The target is human ENPP4 (UniProt Q9Y6X5): LPPKLLLVSFDGFRADYLKNYEFPHLQNFIKEGVLVEHVKNVFITKTFPNHYSIVTGLYEESHGIVANSMYDAVTKKHFSDSNDKDPFWWNEAVPIWVTNQLQENRSSAAAMWPGTDVPIHDTISSYFMNYNSSVSFEERLNNITMWLNNSNPPVTFATLYWEEPDASGHKYGPEDKENMSRVLKKIDDLIGDLVQRLKMLGLWENLNVIITSDHGMTQCSQDRLINLDSCIDHSYYTLIDLSPVAAILPKINRTEVYNKLKNCSPHMNVYLKEDIPNRFYYQHNDRIQPIILVADEGWTIVLNESSQKLGDHGYDNSLPSMHPFLAAHGPAFHKGYKHSTINIVDIYPMMCHILGLKPHPNNGTFGHTKCLLVDQWCI

The starting nanobody, numbered sequentially like the target, is: EVQLVESGGGVVQPGRSLRLSCAASGFTVSSNWMGWVRQAPGKGLEWIGDIYSGGSRFYNPSLKSLVTISRDDSTNTLYLQMNSLRAEDTAIYYCATGKDYYSRAFDIWGKGTLVTVSS

Computed backbone of the complex, before any changes:
Amino acid sequence: LPPKLLLVSFDGFRADYLKNYEFPHLQNFIKEGVLVEHVKNVFITKTFPNHYSIVTGLYEESHGIVANSMYDAVTKKHFSDSNDKDPFWWNEAVPIWVTNQLQENRSSAAAMWPGTDVPIHDTISSYFMNYNSSVSFEERLNNITMWLNNSNPPVTFATLYWEEPDASGHKYGPEDKENMSRVLKKIDDLIGDLVQRLKMLGLWENLNVIITSDHGMTQCSQDRLINLDSCIDHSYYTLIDLSPVAAILPKINRTEVYNKLKNCSPHMNVYLKEDIPNRFYYQHNDRIQPIILVADEGWTIVLNESSQKLGDHGYDNSLPSMHPFLAAHGPAFHKGYKHSTINIVDIYPMMCHILGLKPHPNNGTFGHTKCLLVDQWCI
Amino acid sequence: EVQLVESGGGVVQPGRSLRLSCAASGFTVSSNWMGWVRQAPGKGLEWIGDIYSGGSRFYNPSLKSLVTISRDDSTNTLYLQMNSLRAEDTAIYYCATGKDYYSRAFDIWGKGTLVTVSS
Repeated sequence: LPPKLLLVSFDGFRADYLKNYEFPHLQNFIKEGVLVEHVKNVFITKTFPNHYSIVTGLYEESHGIVANSMYDAVTKKHFSDSNDKDPFWWNEAVPIWVTNQLQENRSSAAAMWPGTDVPIHDTISSYFMNYNSSVSFEERLNNITMWLNNSNPPVTFATLYWEEPDASGHKYGPEDKENMSRVLKKIDDLIGDLVQRLKMLGLWENLNVIITSDHGMTQCSQDRLINLDSCIDHSYYTLIDLSPVAAILPKINRTEVYNKLKNCSPHMNVYLKEDIPNRFYYQHNDRIQPIILVADEGWTIVLNESSQKLGDHGYDNSLPSMHPFLAAHGPAFHKGYKHSTINIVDIYPMMCHILGLKPHPNNGTFGHTKCLLVDQWCI
Repeated sequence: EVQLVESGGGVVQPGRSLRLSCAASGFTVSSNWMGWVRQAPGKGLEWIGDIYSGGSRFYNPSLKSLVTISRDDSTNTLYLQMNSLRAEDTAIYYCATGKDYYSRAFDIWGKGTLVTVSS
């Protein structure tokens, strides 16, 4: 039988939620599989970039999805959550579901993973759902398990995306123990249902399952606002993205705009594109704007209005609060093994190995994930 | 001791709707996977659908548009809503659960409630 892999993301699942809340179903999943306690994600620590980094093994500058809001000056195209379907944005990389779909006698399936409802390099999975946040987890699970169980050619790679705990993390903040406990309990119940469904369909013993996330969440506050309008007039720039990484396209001389911003707040770093720290790997793409502003953790860049999320993400990827986790179970994985840290780009070459796919050139290091796999010697 | 008692059956006209109830005792309806099965006269058992402990629901594809499973934790009750009933829906309807969370089969059954769809 060909190897099969289901990749599941619960958006905004901060790594230390595992230590601070109870997850009987997820803990049982981990006990019989593997855990990576921290996944160092890519900068900026936003949803679209990090989901695409998982499936391409590339930093954002290389795969071209550099933020949740982007602008391309040559084509005059805009990208956003509500305007993400033009293949132009996605075609700078080849995600694993495309590589898998193109193999003889295999197909791919997708339930809402970012980018899976877009034809990329003229290829889309044989089975997919158009994105609609109103579609329940149970419907997503039913579709993905039906496709894994009953498709010809067989579905060997499948993705499943869920918007929580990210949505609730923004709404309540990660420090709201009462609300976050309720939200996370529901997620654990859904993980229990996922495992039960796979068992009921006879898929569990021969399916590899990865449960992971794109980023964490940090607490925000009305006491930690950076008012951009107090530093610079709107007329001097076009705002491409606002917080916590603002993307600034100057309308006047770039140096003049930089000078107006550089002392705006001690809680914000202002970078000319060429001065962005090398450790971010966030410089070499035309979609990265000439000036970016990077707020300190927990600070929010606003215009002249207060705007209130109680939690946010997108900050420096060295921050533990921005890191998700990874758990996995299946015939490719050890049982009861814990690993401290991998890079999010390492997930791609590991998945390619499990599926017997030739990885495209990427930034991941297969050696970082070898200890998770039964067919590899761990150092 | 685990017990399941169905109710709400009876005679109903074609095209109408009916809601069946399953009162559980000896366990919590949300603590395990539960479901509904029916048996028409002279026929074998036909699975209708399940609800898992986390609330996810799965249905027989042939019945999916006609039925809805729900539960009420406060009354410890499982429900089956049936719509647009037809003569072929005449059957004894059972609720059931497995012994544990990972069971593939129903081990514990109610006594059933008869639904007759007749003009």

All structures and effects on binding here are computed predictions, not measurements.

## Round 1: G98P+R104L

Predicted affinity rises with G98P+R104L, both in CDR3. The old arginine rests against the target's M200, while leucine reaches both M200 and K199, plausibly suiting the methionine and the lysine's hydrocarbon stem. Binder position 98 has no lasting contact either way.

Nearby, the binder's Y102 moves its hydrogen bond from target N28 to H25, and the binder's S53 gains a backbone hydrogen bond to target D193. Neither swap can take sole credit, and both enter the parent sequence.

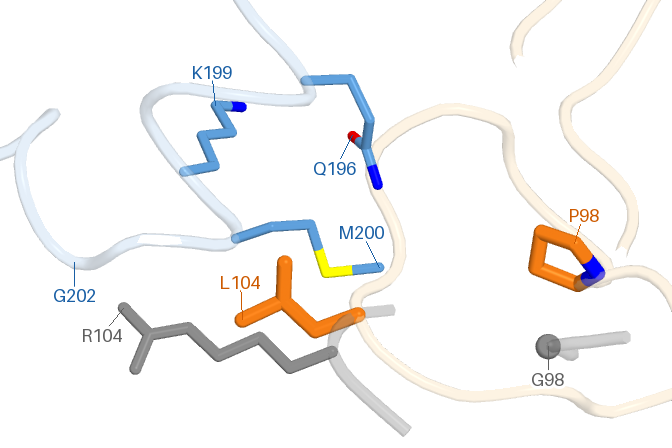
R104L and G98P near target Q196, K199, M200 and G202, with old side chains gray, new ones orange and target residues blue. Dashes in these pictures mark polar contacts in a single prediction; the description keeps to bonds found in a majority of the models.

## Round 2: S31N+P98G

S31N+P98G ranks lower than the parent sequence and is dropped. Neither position 31 in CDR1 nor position 98 in CDR3 steadily touches the target, before or after. The binder's R57 even regains a backbone hydrogen bond to target E138, so the contacts don't explain the decline.

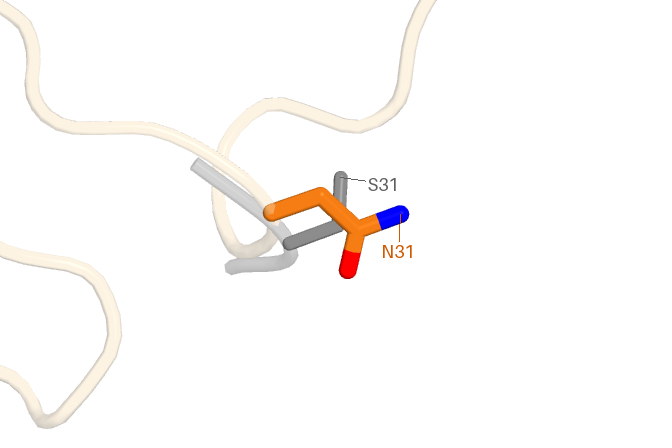
S31N, with no target residue close enough to draw.

## Round 3: G35S+P98G

With G35S+P98G, predicted affinity holds about level, and the parent sequence stays. Neither binder site engages the target directly, and added hydrogen bonds elsewhere, to target E138, N142 and D193, bring no clear benefit. Proline at 98 appears dispensable, at least alongside S35 in CDR1.

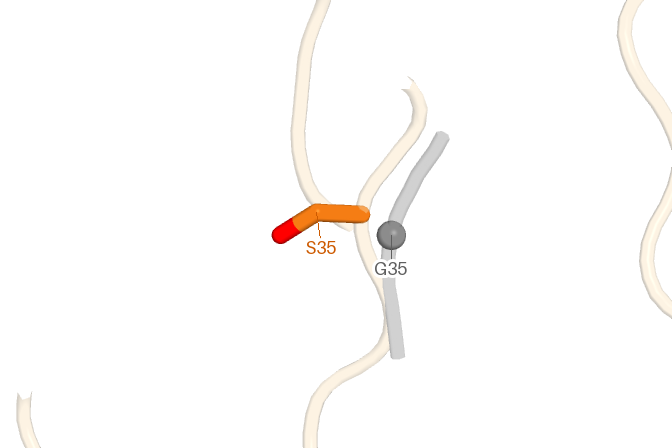
G35S, with no target residue in drawing range.

## Round 4: Y102E

Predicted affinity falls with the single CDR3 swap Y102E. The tyrosine lies against target H25, V195, Q196 and K199 and hydrogen-bonds to H25. Glutamate offers only a salt bridge to K199, and CDR2 also loses contacts with target D193 and E138. An exposed charge pair probably can't replace the ring's broad coverage, and the swap is set aside.

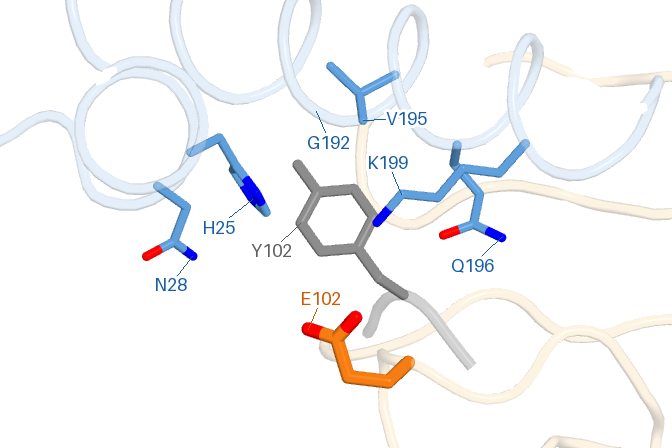
Y102E among target H25, N28, G192, V195, Q196 and K199.

## Round 5: P98G+S103P

P98G+S103P ranks far lower and is discarded. In the parent sequence, the backbone of CDR3's S103 hydrogen-bonds to target Q196; the variant can't be placed reliably on the target. Proline lacks a backbone NH and restricts loop shape. Since the earlier P98G variants keep their footing, S103P is the likelier cause.

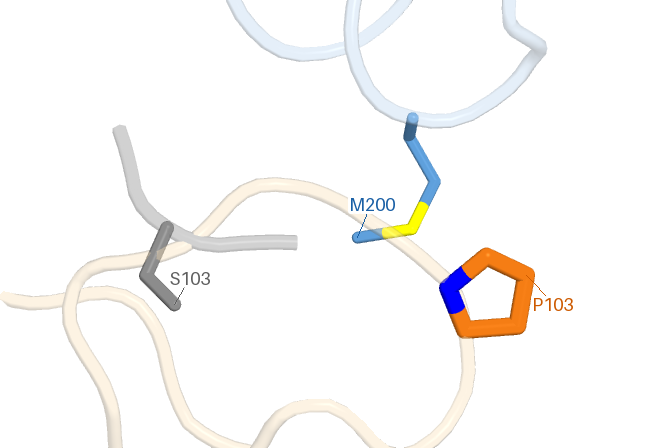
S103P near target M200, with the old binder laid onto the new pose.

## Round 6: S53Y+Y102E+L104I

Predicted affinity increases with S53Y+Y102E+L104I, which becomes the parent sequence. In CDR2, S53 offers just a backbone hydrogen bond to target D193. Tyrosine keeps it and spreads its ring over target H25, D189 and G192, where glycine's lack of a side chain may leave room. The binder's Y101 shifts from target G192 and Q196 toward N28.

Binder E102 again pairs with target K199, while I104 keeps target M200 but lets go of K199. Because Y102E alone ranks lower, the gain presumably depends on its companions, perhaps on Y53 taking over the coverage of target H25.

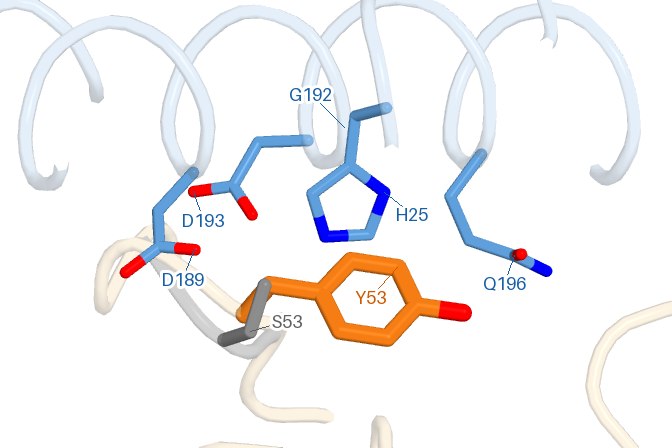
S53Y beside target H25, D189, G192, D193 and Q196.

## Round 7: G55N+F58D

G55N+F58D, both in CDR2, sends predicted affinity sharply down and is not kept. The parent's G55 backbone bonds to target D193, and its F58 nestles against target L141, N142 and R197. No dependable binding geometry remains afterward. Aspartate likely suits that partly greasy patch poorly, though losing glycine could also strain the turn.

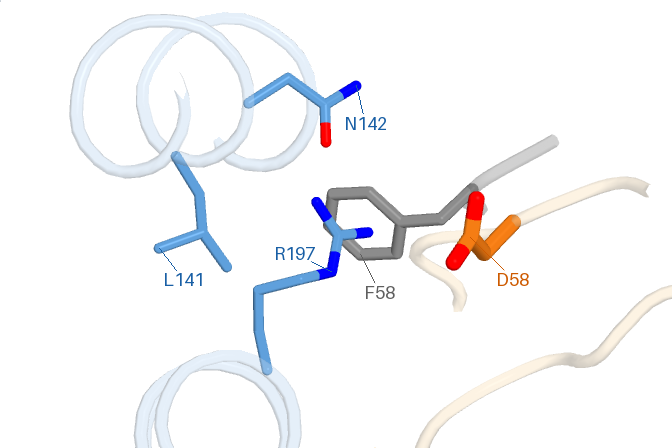
F58D with target L141, N142 and R197.

## Round 8: W33S+F58Q+I104S

W33S+F58Q+I104S ranks far lower, leaving the parent sequence unchanged. Each CDR loses a hydrophobic side chain: W33 covers target Q196 and M200, F58 covers the patch around target L141, and I104 also meets M200. With smaller, polar replacements, the nanobody's placement becomes uncertain. Lost nonpolar packing is a reasonable explanation, but each swap's share is unknown.

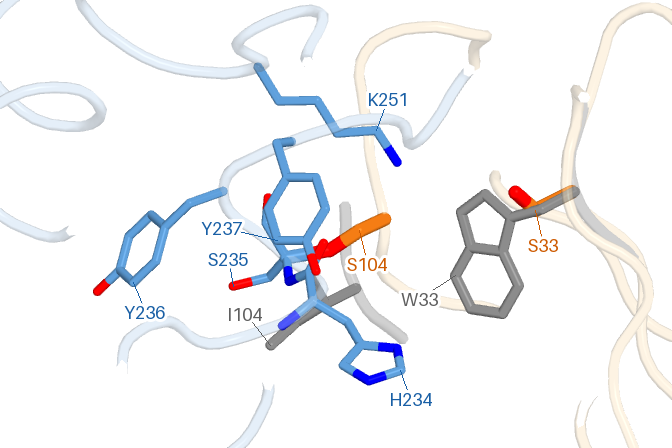
I104S and W33S near target H234, S235, Y236, Y237 and K251, with the old binder overlaid on the new pose.

## Round 9: G35S+D50V+T97K+P98G

Predicted affinity rises slightly with G35S+D50V+T97K+P98G, and all four swaps carry forward. Of the old residues, only D50 in CDR2 grazes the target, at M200, and none of the new ones makes a lasting contact. Target K199 loses its salt bridge to binder E102 and gains a hydrogen bond with the backbone of binder Y101. The benefit may be indirect, through the way CDR3 sits.

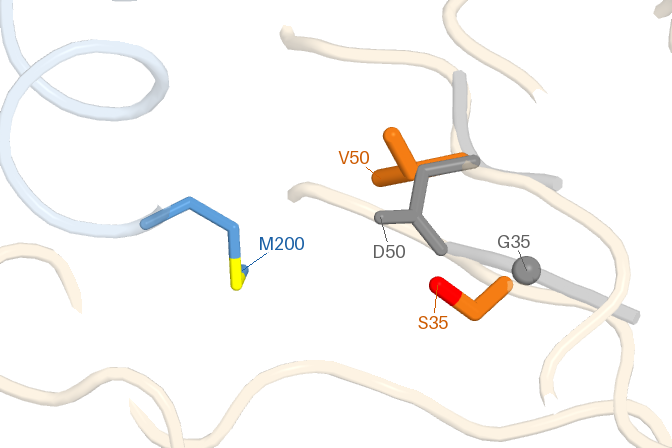
D50V and G35S with target M200.

## Round 10: Y52S+S56K+Y101D+I104L

Predicted affinity falls steeply with Y52S+S56K+Y101D+I104L, so the parent sequence stands. Beforehand, binder Y52 lies across target D193, Q196 and R197, and binder S56 hydrogen-bonds to D193. In CDR3, Y101 and I104 meet target N28 and M200, respectively. The variant has no trustworthy docked position. Removing both rings and putting a long lysine in place of a compact serine could each contribute.

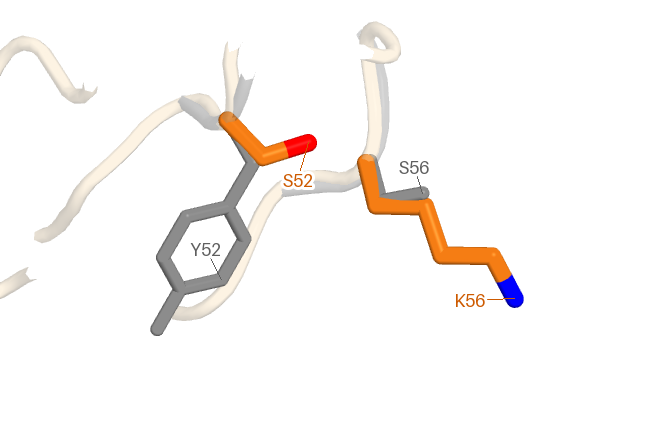
S56K and Y52S, with the old binder laid onto the new pose and no target residue near enough to draw.

## Round 11: V50N

V50N ranks about the same and is not adopted. Valine at this CDR2 site has no steady contact, and asparagine only brushes target M200. Similar results for a nonpolar and a polar residue suggest that the position contributes little directly.

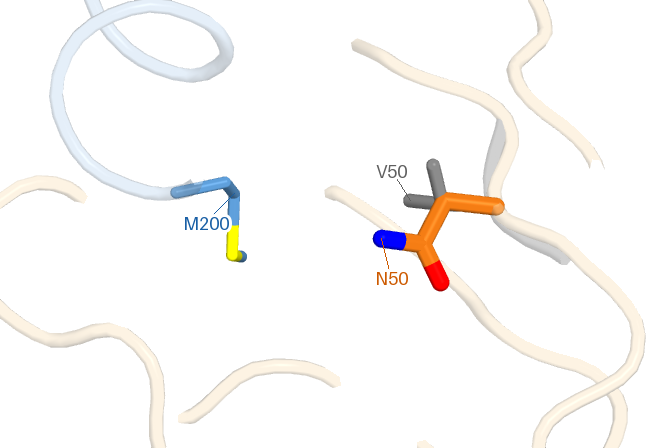
V50N near target M200.

## Round 12: V50D+I104L

With V50D+I104L, predicted affinity probably decreases, and the parent sequence is retained. Binder D50 skims target M200, which valine doesn't steadily reach. Leucine at 104 touches target K199 as well as the M200 that isoleucine already covers. These contacts give no clear reason for a loss, and they show that touching more of the target need not improve the ranking.

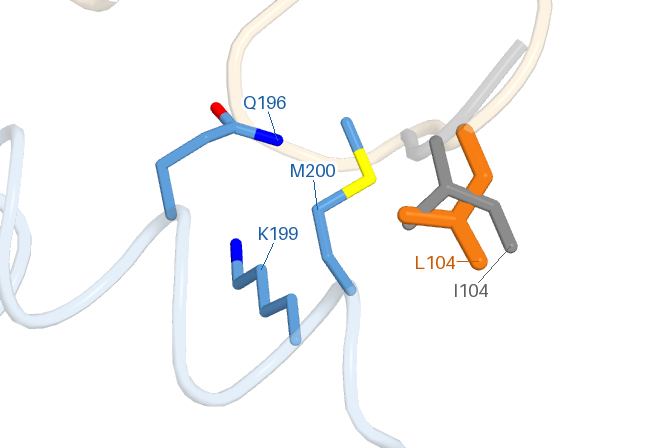
I104L beside target Q196, K199 and M200.

## Round 13: V50D+S103D

V50D+S103D ranks far lower and is dropped. The binder's S103 only grazes target Q196 and its V50 has no steady contact, yet the variant finds no reliable pose. V50D leaves the pose intact in round 12, so suspicion falls on S103D. Together with round 5, this hints that serine supports the shape of CDR3.

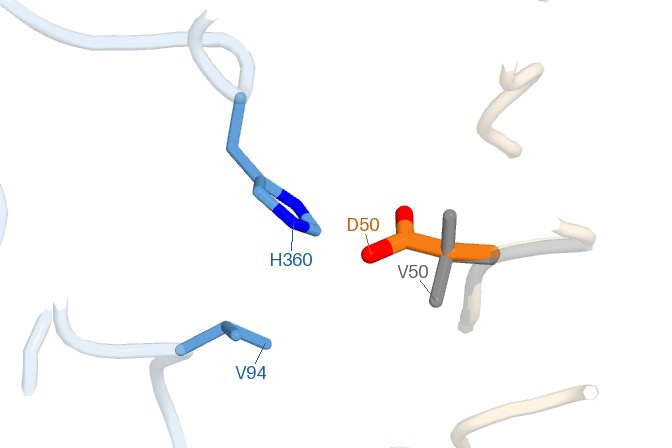
V50D near target V94 and H360, with the old binder superimposed on the new pose.

## Round 14: S31D+V50D+E102Q+I108H

S31D+V50D+E102Q+I108H ranks slightly higher and becomes the parent sequence. Binder positions 31 and 108 make no steady contact before or after, and the restored D50 brushes target M200. Binder Q102, like the glutamate it replaces, only skims target K199. The clearest change is elsewhere, as binder Y53 now also leans on target Q196. That may help, but the gain can't be traced to one swap.

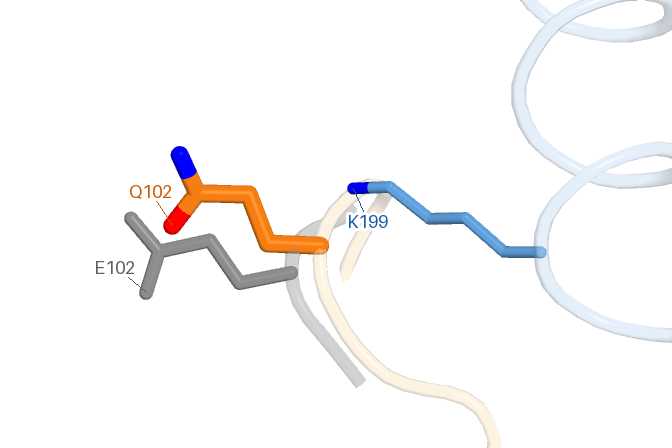
E102Q next to target K199.

## Round 15: W33Q+R57A

Predicted affinity decreases sharply with W33Q+R57A, and neither swap is kept. In CDR1, glutamine still touches target M200 but trades tryptophan's packing against Q196 for a hydrogen bond. In CDR2, alanine keeps the backbone bond to target E138 while losing arginine's salt bridge and side-chain packing there. The large ring, the charge pair or both seem to matter.

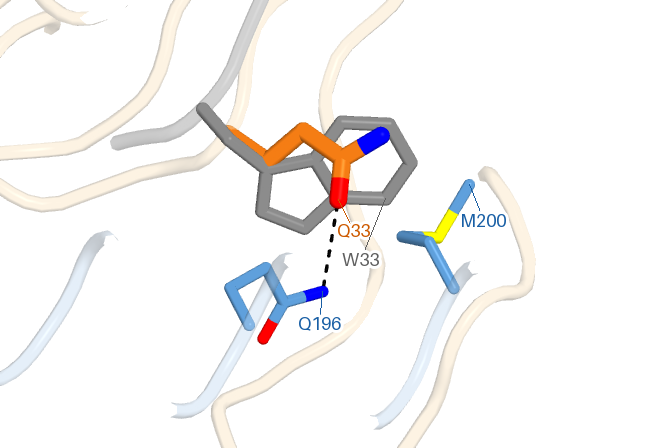
W33Q with target Q196 and M200.

## Round 16: Y52K+G54H+F58Y

Y52K+G54H+F58Y, all in CDR2, ranks far lower and is discarded. Lysine retains contact with target D193 and Q196 but loses the old tyrosine's contact with R197. Histidine meets target D189 and D193, giving up glycine's backbone bond to K186. The new Y58 keeps target L141 but exchanges N142 and R197 for E138 and D193.

The whole nanobody shifts, with its W33 leaving target M200 and its framework W47 moving in. The new contacts apparently fail to make up for the original fit.

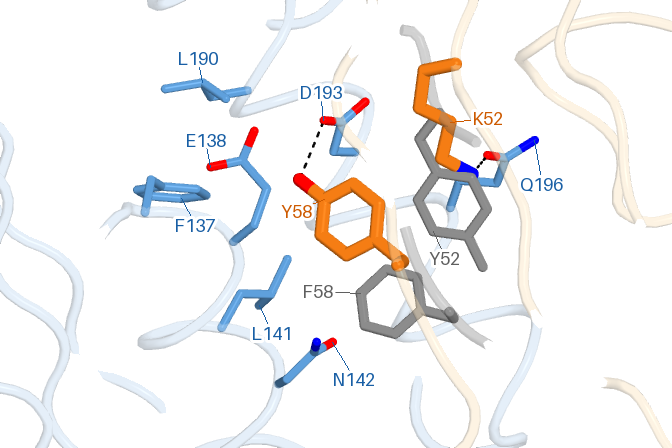
F58Y and Y52K among target F137, E138, L141, N142, L190, D193 and Q196.

## The final design

The best design comes from round 14 and differs from the start by S31D+G35S+S53Y+T97K+Y102Q+R104I+I108H. It ranks far higher than the starting nanobody, and its interface is predicted with moderate confidence.

Its sequence is: EVQLVESGGGVVQPGRSLRLSCAASGFTVSDNWMSWVRQAPGKGLEWIGDIYYGGSRFYNPSLKSLVTISRDDSTNTLYLQMNSLRAEDTAIYYCAKGKDYQSIAFDHWGKGTLVTVSS

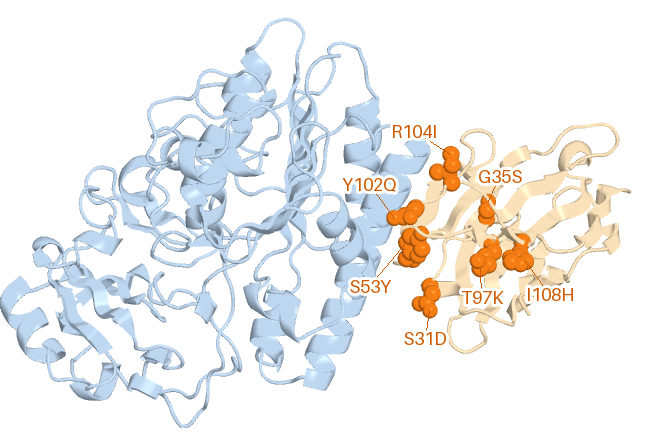
The final complex, with the target pale blue, the binder pale orange and side chains that differ from the start as orange spheres.

## What ENPP4 wants from a binder

On this helical surface, the predictions favor a CDR2 turn wrapped around target D193, with backbone hydrogen bonds from binder positions 53 to 56 and small residues at 54 to 56. Aromatic rings flank it: Y52 against target Q196 and R197, Y53 over target H25 and G192, and F58 on target L141 and N142. The binder's R57 supplies a positive charge for target E138.

They also favor hydrophobic cover for target M200, from binder W33 and an aliphatic residue such as isoleucine at 104. In CDR3, Y101 meets target N28 and serine looks safest at 103. Binder position 50 is tolerant, and 102 can be polar in designs carrying Y53.

The predictions argue against replacing the core rings with polar residues, crowding the CDR2 turn, removing R57's charge, or putting proline or aspartate at 103. These warnings come from combined swaps, so they are firmer as a pattern than for any single residue.